The target is the KH type-2 domain of small ribosomal subunit protein uS3 from Cereibacter sphaeroides.

Target sequence: MREFIHDYAKQAGVSKVIIERPHRKCRVTIHTARPGVIIGKKGADIETLRKKLSAFTKSELHLNIVEIR

Starting nanobody, numbered sequentially along the chain: QVKLEESGGGLVQAGGSLRLSCAASERTLSRYNYAWFRQAPGAEREFVAVILWRTGRAYYADSVKGRFTISRDNAKVTVYLQMNNLKREDTAVYFCAVDEQPGIQVGPEEYAYWGQGTQVTVSS

All structures and outcomes here are computed predictions, not laboratory measurements.

## Variant 1

The binder's changes are Arg57→His in CDR2, and Pro108→Trp and Glu109→Gln in CDR3. Arg57 forms a salt bridge with target Glu67. Glu109 forms another with target Arg50 and rests against target His62, while Pro108 only grazes Arg50.

The variant ranks worse, so the starting sequence remains the working design. His57 and Gln109 merely brush the target, and Trp108 finds no stable contact. Losing the salt bridges is the likely cost, since neither glutamine nor a mostly neutral histidine replaces a full charge.

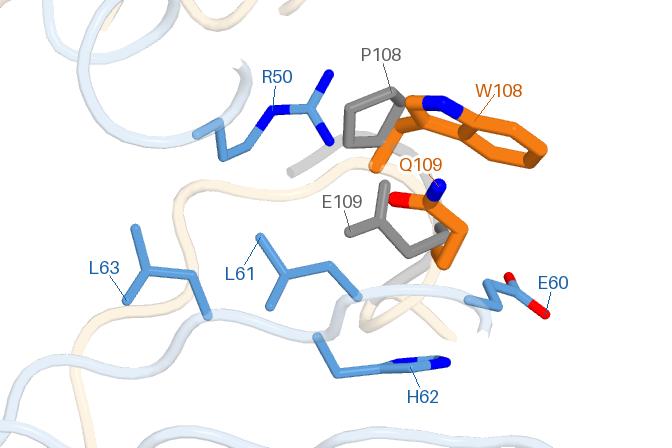
Binder changes Glu109→Gln and Pro108→Trp, with old side chains in gray, new ones in orange, and target residues, including Arg50, Glu60 and His62, in blue. Only one of the repeated predictions is pictured each time, with dashes for its possible hydrogen bonds; a bond that most other predictions lack is treated as absent in the text.

## Variant 2

Gly103→Ala, Val106→Asn and Pro108→Asp all fall in CDR3. Val106 packs against target Ile39, Ile46 and Arg50. Gly103 lightly touches the target strand from Asn64 to Val66, and Pro108 skims target Arg50.

Computed binding goes down sharply, and the changes are dropped. No reliable placement of the binder emerges. Polar asparagine plausibly suits the target's isoleucines poorly, though its effect cannot be separated from the others.

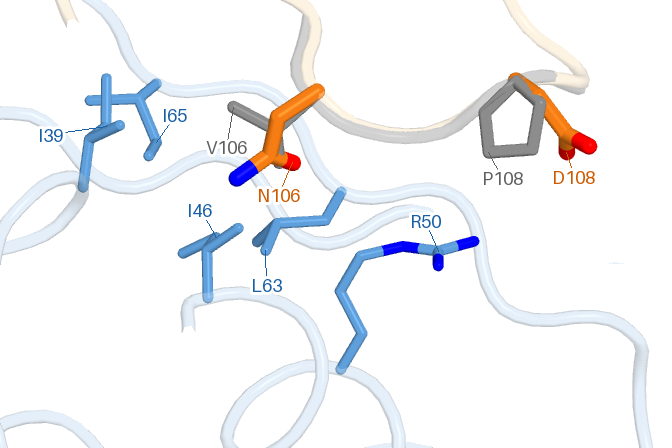
Val106→Asn and Pro108→Asp, overlaid on the working design's pose near target Ile39, Ile46 and Arg50.

## Variant 3

Next come Ile104→Tyr, Glu109→Lys and Glu110→Leu in CDR3. Ile104 sits against target Pro35, Ile39 and Ile65, and its backbone hydrogen-bonds to target Asn64 and Ile65. Glu109 pairs with target Arg50, and Glu110 hydrogen-bonds to target His62.

This variant ranks far lower and is discarded. Its bound position is uncertain, but each change is a plausible liability: tyrosine may crowd the hydrophobic patch, lysine may repel the target's arginine, and leucine cannot make a side-chain hydrogen bond.

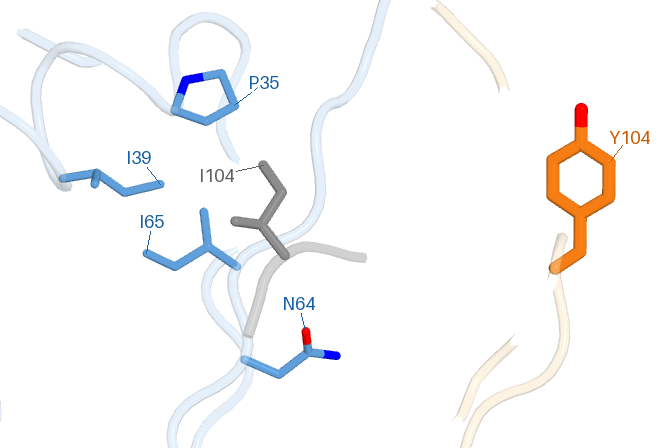
Ile104→Tyr, overlaid on the working design's pose beside target Pro35, Ile39, Asn64 and Ile65.

## Variant 4

Tyr34→Trp in CDR1 accompanies Gly103→Asn and Glu110→Gln. Tyr34 has no consistent target contact, Gly103 grazes the target strand, and Glu110 both packs against and hydrogen-bonds to target His62.

The predicted effect is positive, and all three changes enter the working design. Gln110 still leans on His62 but now hydrogen-bonds to target Asn64 and the backbone of target Leu63. Asn103 packs against target Asn64 and Val66, while Trp34 stays out of contact. Elsewhere, binder Glu109 gains contact with target Glu60, and binder Ile104 and Gln105 lose their hydrogen bonds to Asn64.

Unlike glutamate, glutamine can donate hydrogen bonds as well as accept them, which may suit this strand. The other two changes could also contribute.

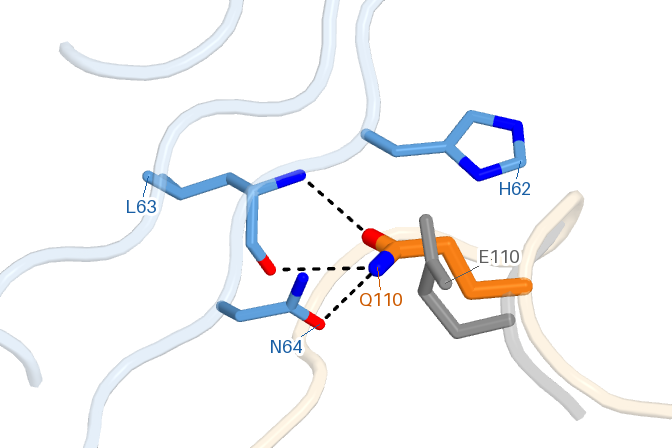
Glu110→Gln beside target His62, Leu63 and Asn64.

## Variant 5

This variant combines Tyr59→Ser, Pro108→Arg and the reversion Gln110→Glu. Tyr59, in CDR2, covers Pro35, Gly36 and Ile39 on a target helix and hydrogen-bonds to target Glu67. Pro108 brushes target Arg50, and Gln110 bonds to target Leu63 and Asn64.

It is predicted to bind much more weakly, so the working design stands. No dependable complex is obtained. Serine is probably too small to cover the helix, and glutamate gives up the amide's hydrogen-bond donor.

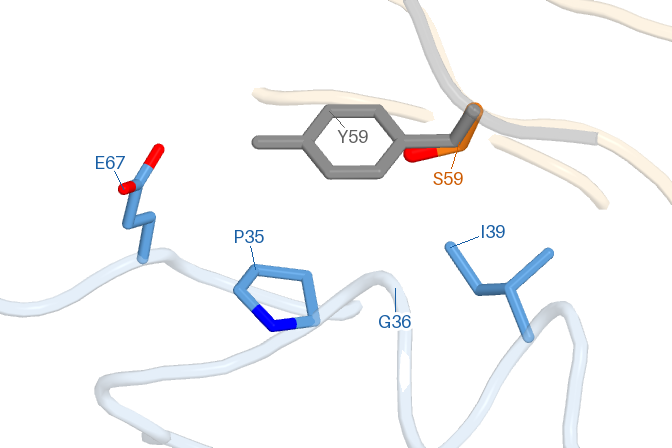
Tyr59→Ser, superimposed on the working design's pose with target Pro35, Gly36, Ile39 and Glu67.

## Variant 6

Arg57→Glu, Tyr59→Ile and Gln110→Leu replace, respectively, the partner of target Glu67, the ring on the target helix, and the amide bonded to target Leu63 and Asn64.

The combination ranks far worse and is set aside. The binder cannot be placed with confidence. Glu57 would face a like charge, and the two aliphatic side chains cannot supply their predecessors' hydrogen bonds, so several losses may add together.

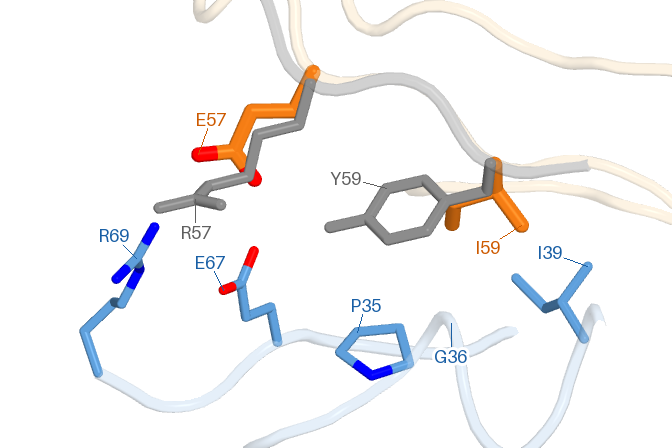
Tyr59→Ile and Arg57→Glu, laid onto the working design's pose near target Pro35, Ile39 and Glu67.

## Variant 7

The changes are Tyr59→Phe, Val106→Pro and Gly107→Ser. Tyr59 contacts the target helix and Glu67. In the working design, Val106 lies against target Ile46, Arg50 and Leu63, and its CDR3 neighbor Gly107 just reaches Arg50.

The predicted effect is strongly negative, and nothing is retained. Without a trustworthy pose, the cause is open. Proline removes a backbone NH and may distort CDR3, while phenylalanine lacks tyrosine's hydrogen-bonding hydroxyl.

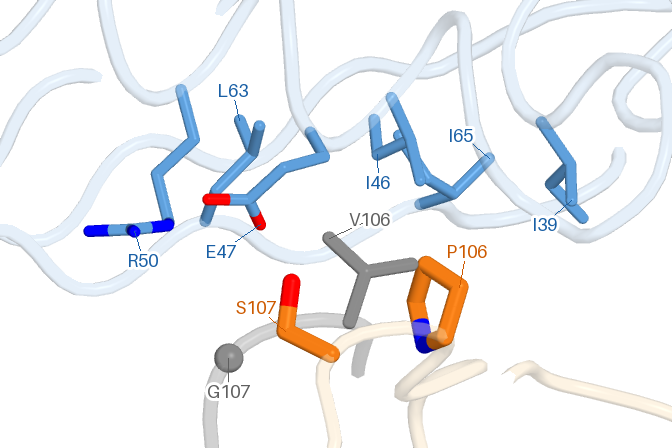
Val106→Pro and Gly107→Ser with target Ile39, Ile46, Arg50 and Leu63.

## Variant 8

Asn103→Ser, Ile104→Leu and Val106→Leu alter the middle of CDR3. Asn103 touches target Asn64 and Val66; Ile104 meets target Pro35, Ile39 and Ile65; and Val106 meets target Ile46, Arg50 and Leu63.

Computed binding goes down steeply, leaving the working design as it is. No convincing binding mode appears. Both leucines preserve hydrophobicity, so shape may matter here: isoleucine and valine branch at the β-carbon, whereas leucine branches farther out. A cost from the serine is also possible.

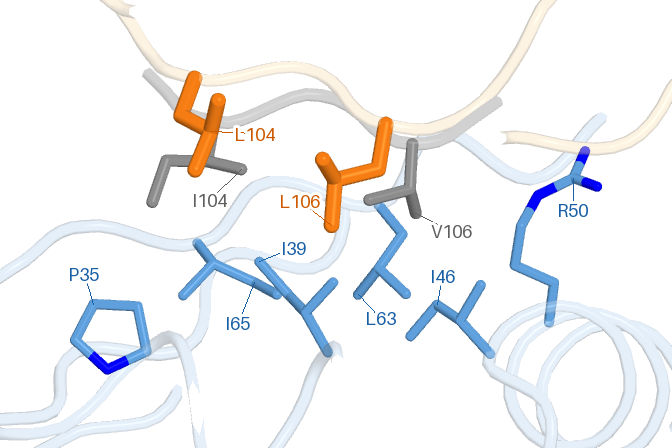
Val106→Leu and Ile104→Leu, overlaid on the working design's pose among target Pro35, Ile39, Ile46 and Ile65.

## Variant 9

Arg57→Gln is joined by Gly107→Tyr and Pro108→Ala. Arg57 pairs with target Glu67, while the other two residues make only glancing contact with target Arg50.

The variant ranks much lower and is not kept. Its interface is unresolved. Glutamine forfeits the salt bridge, and replacing an adjacent glycine and proline together may alter the loop's preferred shape.

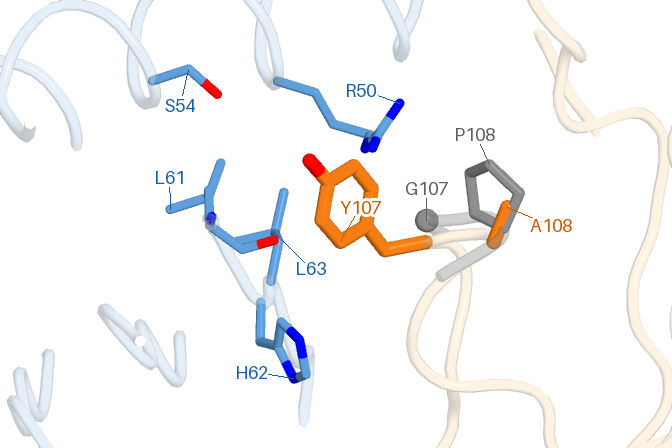
Gly107→Tyr and Pro108→Ala, superimposed on the working design's pose near target Arg50, Ser54 and Leu63.

## Variant 10

Here the changes are Arg57→Tyr, Tyr59→Pro and Val106→Leu. Both CDR2 residues engage target Glu67, Tyr59 also covers the target helix, and Val106 rests on target Ile46, Arg50 and Leu63.

Much weaker binding is predicted, and the working design is unchanged. There is no reliable pose to inspect. Loss of the charge at 57 and the ring at 59 could explain the result, and proline may also disturb the local backbone.

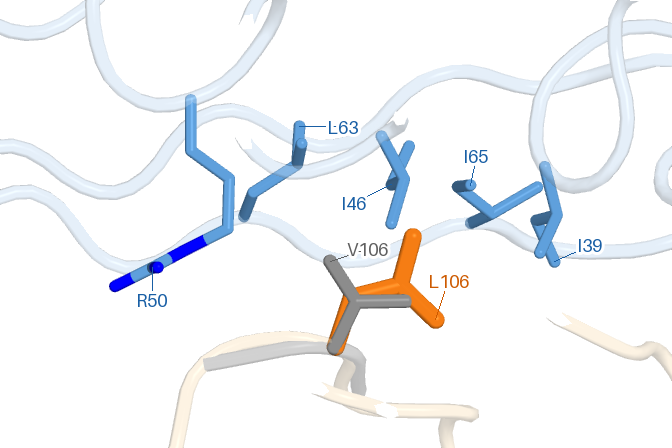
Val106→Leu, laid onto the working design's pose beside target Ile39, Ile46, Arg50 and Leu63.

## Variant 11

CDR3 receives Asn103→Ala, Val106→Ile and Gly107→Phe. Asn103 contacts target Asn64 and Val66, Val106 contacts target Ile46, Arg50 and Leu63, and Gly107 grazes Arg50.

The variant ranks about the same, so the changes are not adopted. Ala103 keeps the Asn64 contact, Ile106 meets target Ile39 and Ile46, and Phe107 spreads across target Ile46, Glu47, Arg50 and Leu63. In the binder's framework, Glu46 loses contact with target Glu47 and its proximity to the like-charged target Asp45, while Phe47 loses target Ile46.

The new ring may simply trade one set of contacts for another. Isoleucine, β-branched like valine, is tolerated at 106 in this combination.

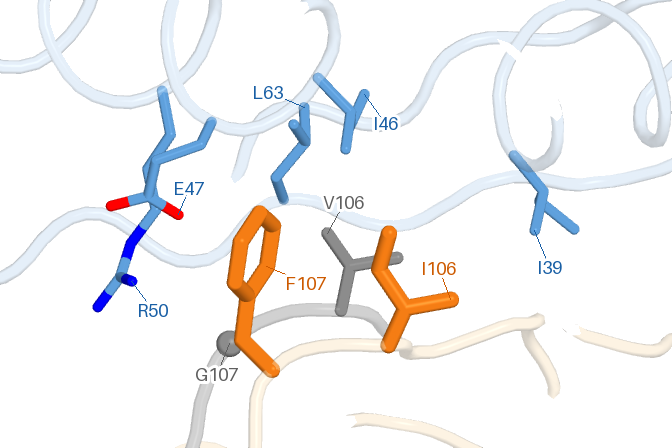
Val106→Ile and Gly107→Phe with target Ile39, Ile46, Glu47, Arg50 and Leu63.

## Variant 12

Arg57→Thr, Ile104→Leu and Gly107→Val affect the salt bridge to target Glu67, the packing against target Pro35, Ile39 and Ile65, and a slight contact with target Arg50.

The result ranks far worse and is dropped. Its placement on the target is uncertain. The lost charge and the altered branching at 104 are both suspects. Bulk alone at 107 is a less persuasive explanation, since phenylalanine fits there in variant 11.

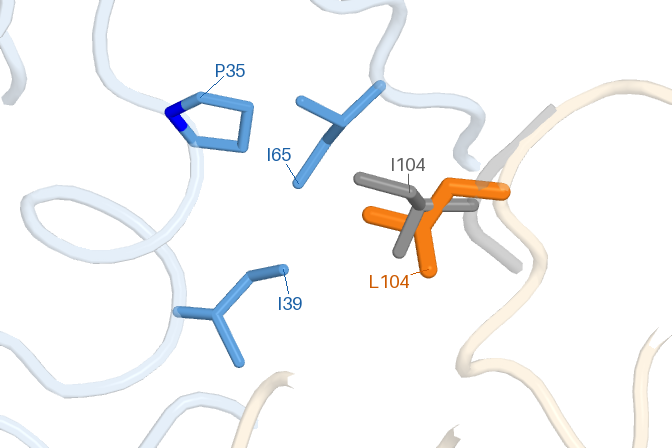
Ile104→Leu, overlaid on the working design's pose against target Pro35, Ile39 and Ile65.

## Variant 13

This variant carries Asn103→Ser, Ile104→Tyr and Pro108→Ser. Asn103 lies on target Asn64 and Val66, Ile104 sits between the target helix and Ile65, and Pro108 skims target Arg50.

The predicted effect is large and negative, so none is carried forward. No well-defined complex results. As in variant 3, tyrosine may be too large for the space at 104, although neither variant tests it alone.

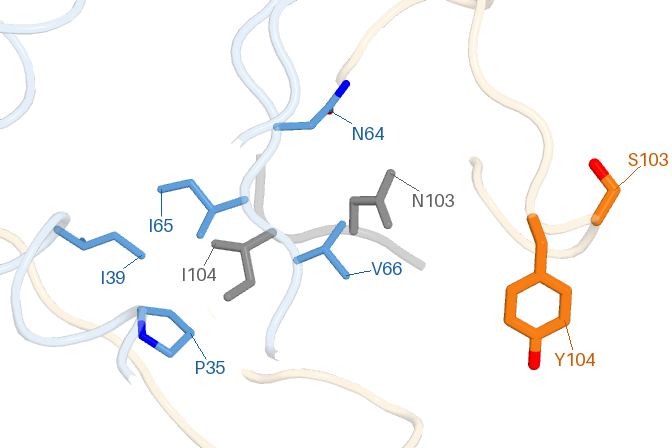
Ile104→Tyr and Asn103→Ser, superimposed on the working design's pose with target Pro35, Ile39 and Asn64 to Val66.

## Variant 14

Arg57→Ile and Tyr59→Trp are combined with Val106→Leu. The outgoing CDR2 residues hold target Glu67 and the helix around target Pro35, while Val106 touches target Ile46, Arg50 and Leu63.

Computed binding falls a long way, and the working design stays. The prediction settles on no clear pose. Isoleucine cannot form the salt bridge, and tryptophan or leucine may fit poorly where a smaller side chain sat.

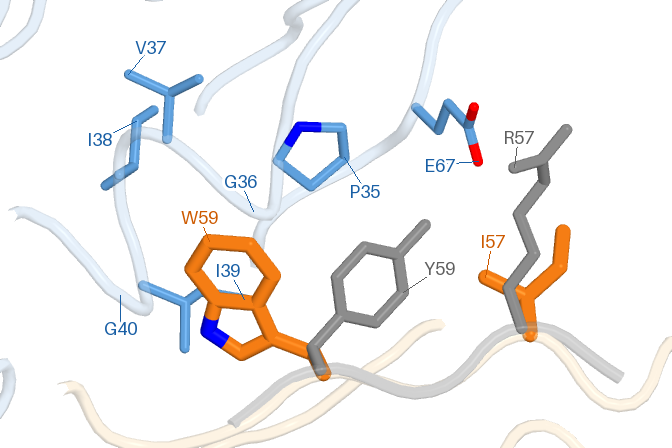
Tyr59→Trp and Arg57→Ile, laid onto the working design's pose near target Pro35 to Gly40 and Glu67.

## Variant 15

The changes are Arg57→Lys, Gln101→Asn and Asn103→Ala. Arg57 pairs with target Glu67, Gln101 in CDR3 has no lasting target contact, and Asn103 rests on target Asn64 and Val66.

This variant is predicted to bind more tightly and becomes the working design. Lys57 preserves the salt bridge, Asn101 just reaches Asn64, and Ala103 packs against Asn64. Lysine is the only replacement tried at 57 that keeps a full positive charge, which probably explains why it is accepted. The contacts do not explain the gain itself, and no single change can take the credit.

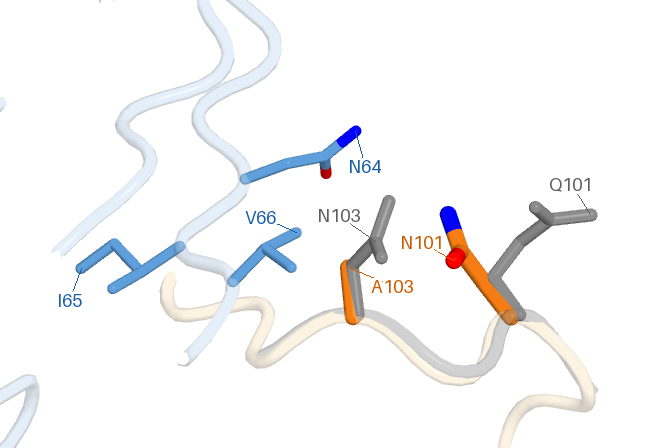
Asn103→Ala and Gln101→Asn beside target Asn64, Ile65 and Val66.

## Variant 16

Asn101→Lys, Ala103→Trp and Gly107→Arg are made in CDR3. Asn101 brushes target Asn64, Ala103 packs against it, and Gly107 lightly touches target Arg50.

The variant ranks far lower and is discarded. Its binding position cannot be assigned reliably. Tryptophan may crowd the target strand, and Arg107 would bring a positive charge close to target Arg50.

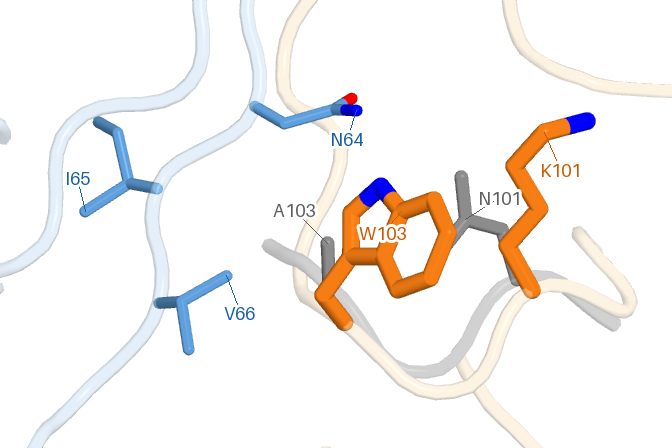
Ala103→Trp and Asn101→Lys, overlaid on the working design's pose beside target Asn64, Ile65 and Val66.

## The resulting design

Variant 15 is the best design overall. It ranks far better than the start, and its interface is predicted with confidence. Its net changes are Tyr34→Trp, Arg57→Lys, Gln101→Asn, Gly103→Ala and Glu110→Gln.

Final sequence: QVKLEESGGGLVQAGGSLRLSCAASERTLSRYNWAWFRQAPGAEREFVAVILWRTGKAYYADSVKGRFTISRDNAKVTVYLQMNNLKREDTAVYFCAVDENPAIQVGPEQYAYWGQGTQVTVSS

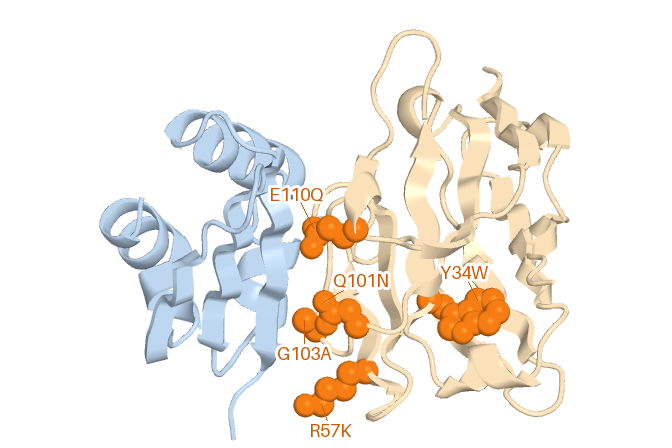
The whole final complex, with the target in pale blue, the binder in pale orange, and side chains that differ from the start as orange spheres.

## What the target wants from a binder

Because every variant changes three residues, preferences at single positions are inferences. The predictions favor a closely fitted hydrophobic center. Binder Tyr59 covers target Pro35, Gly36 and Ile39. Binder Ile104 meets target Pro35, Ile39 and Ile65 and pairs with the backbone of Ile65. A β-branched valine or isoleucine at binder position 106 sits against target Ile46.

Around this center, the predictions favor a positive side chain at binder position 57 for target Glu67, a negative one at 109 for target Arg50, and glutamine at 110 for hydrogen bonds to target Leu63 and Asn64. Alanine or asparagine fits at 103. Two framework residues, never varied, extend the interface: binder Phe47 against target Ile39 and Ile46, and binder Asp62 along target Gly40 to Gly43.

The changes to avoid are those found in lower-ranking combinations: removing or reversing either salt-bridge charge, replacing binder Tyr59 or Ile104, putting leucine, proline or asparagine at 106, and placing tryptophan at 103 or leucine at 110. Every variant that replaces binder Pro108 also ranks lower, so it may help shape the loop despite its slight contact. At the center of this interface, the predictions suggest that side-chain shape matters along with hydrophobicity.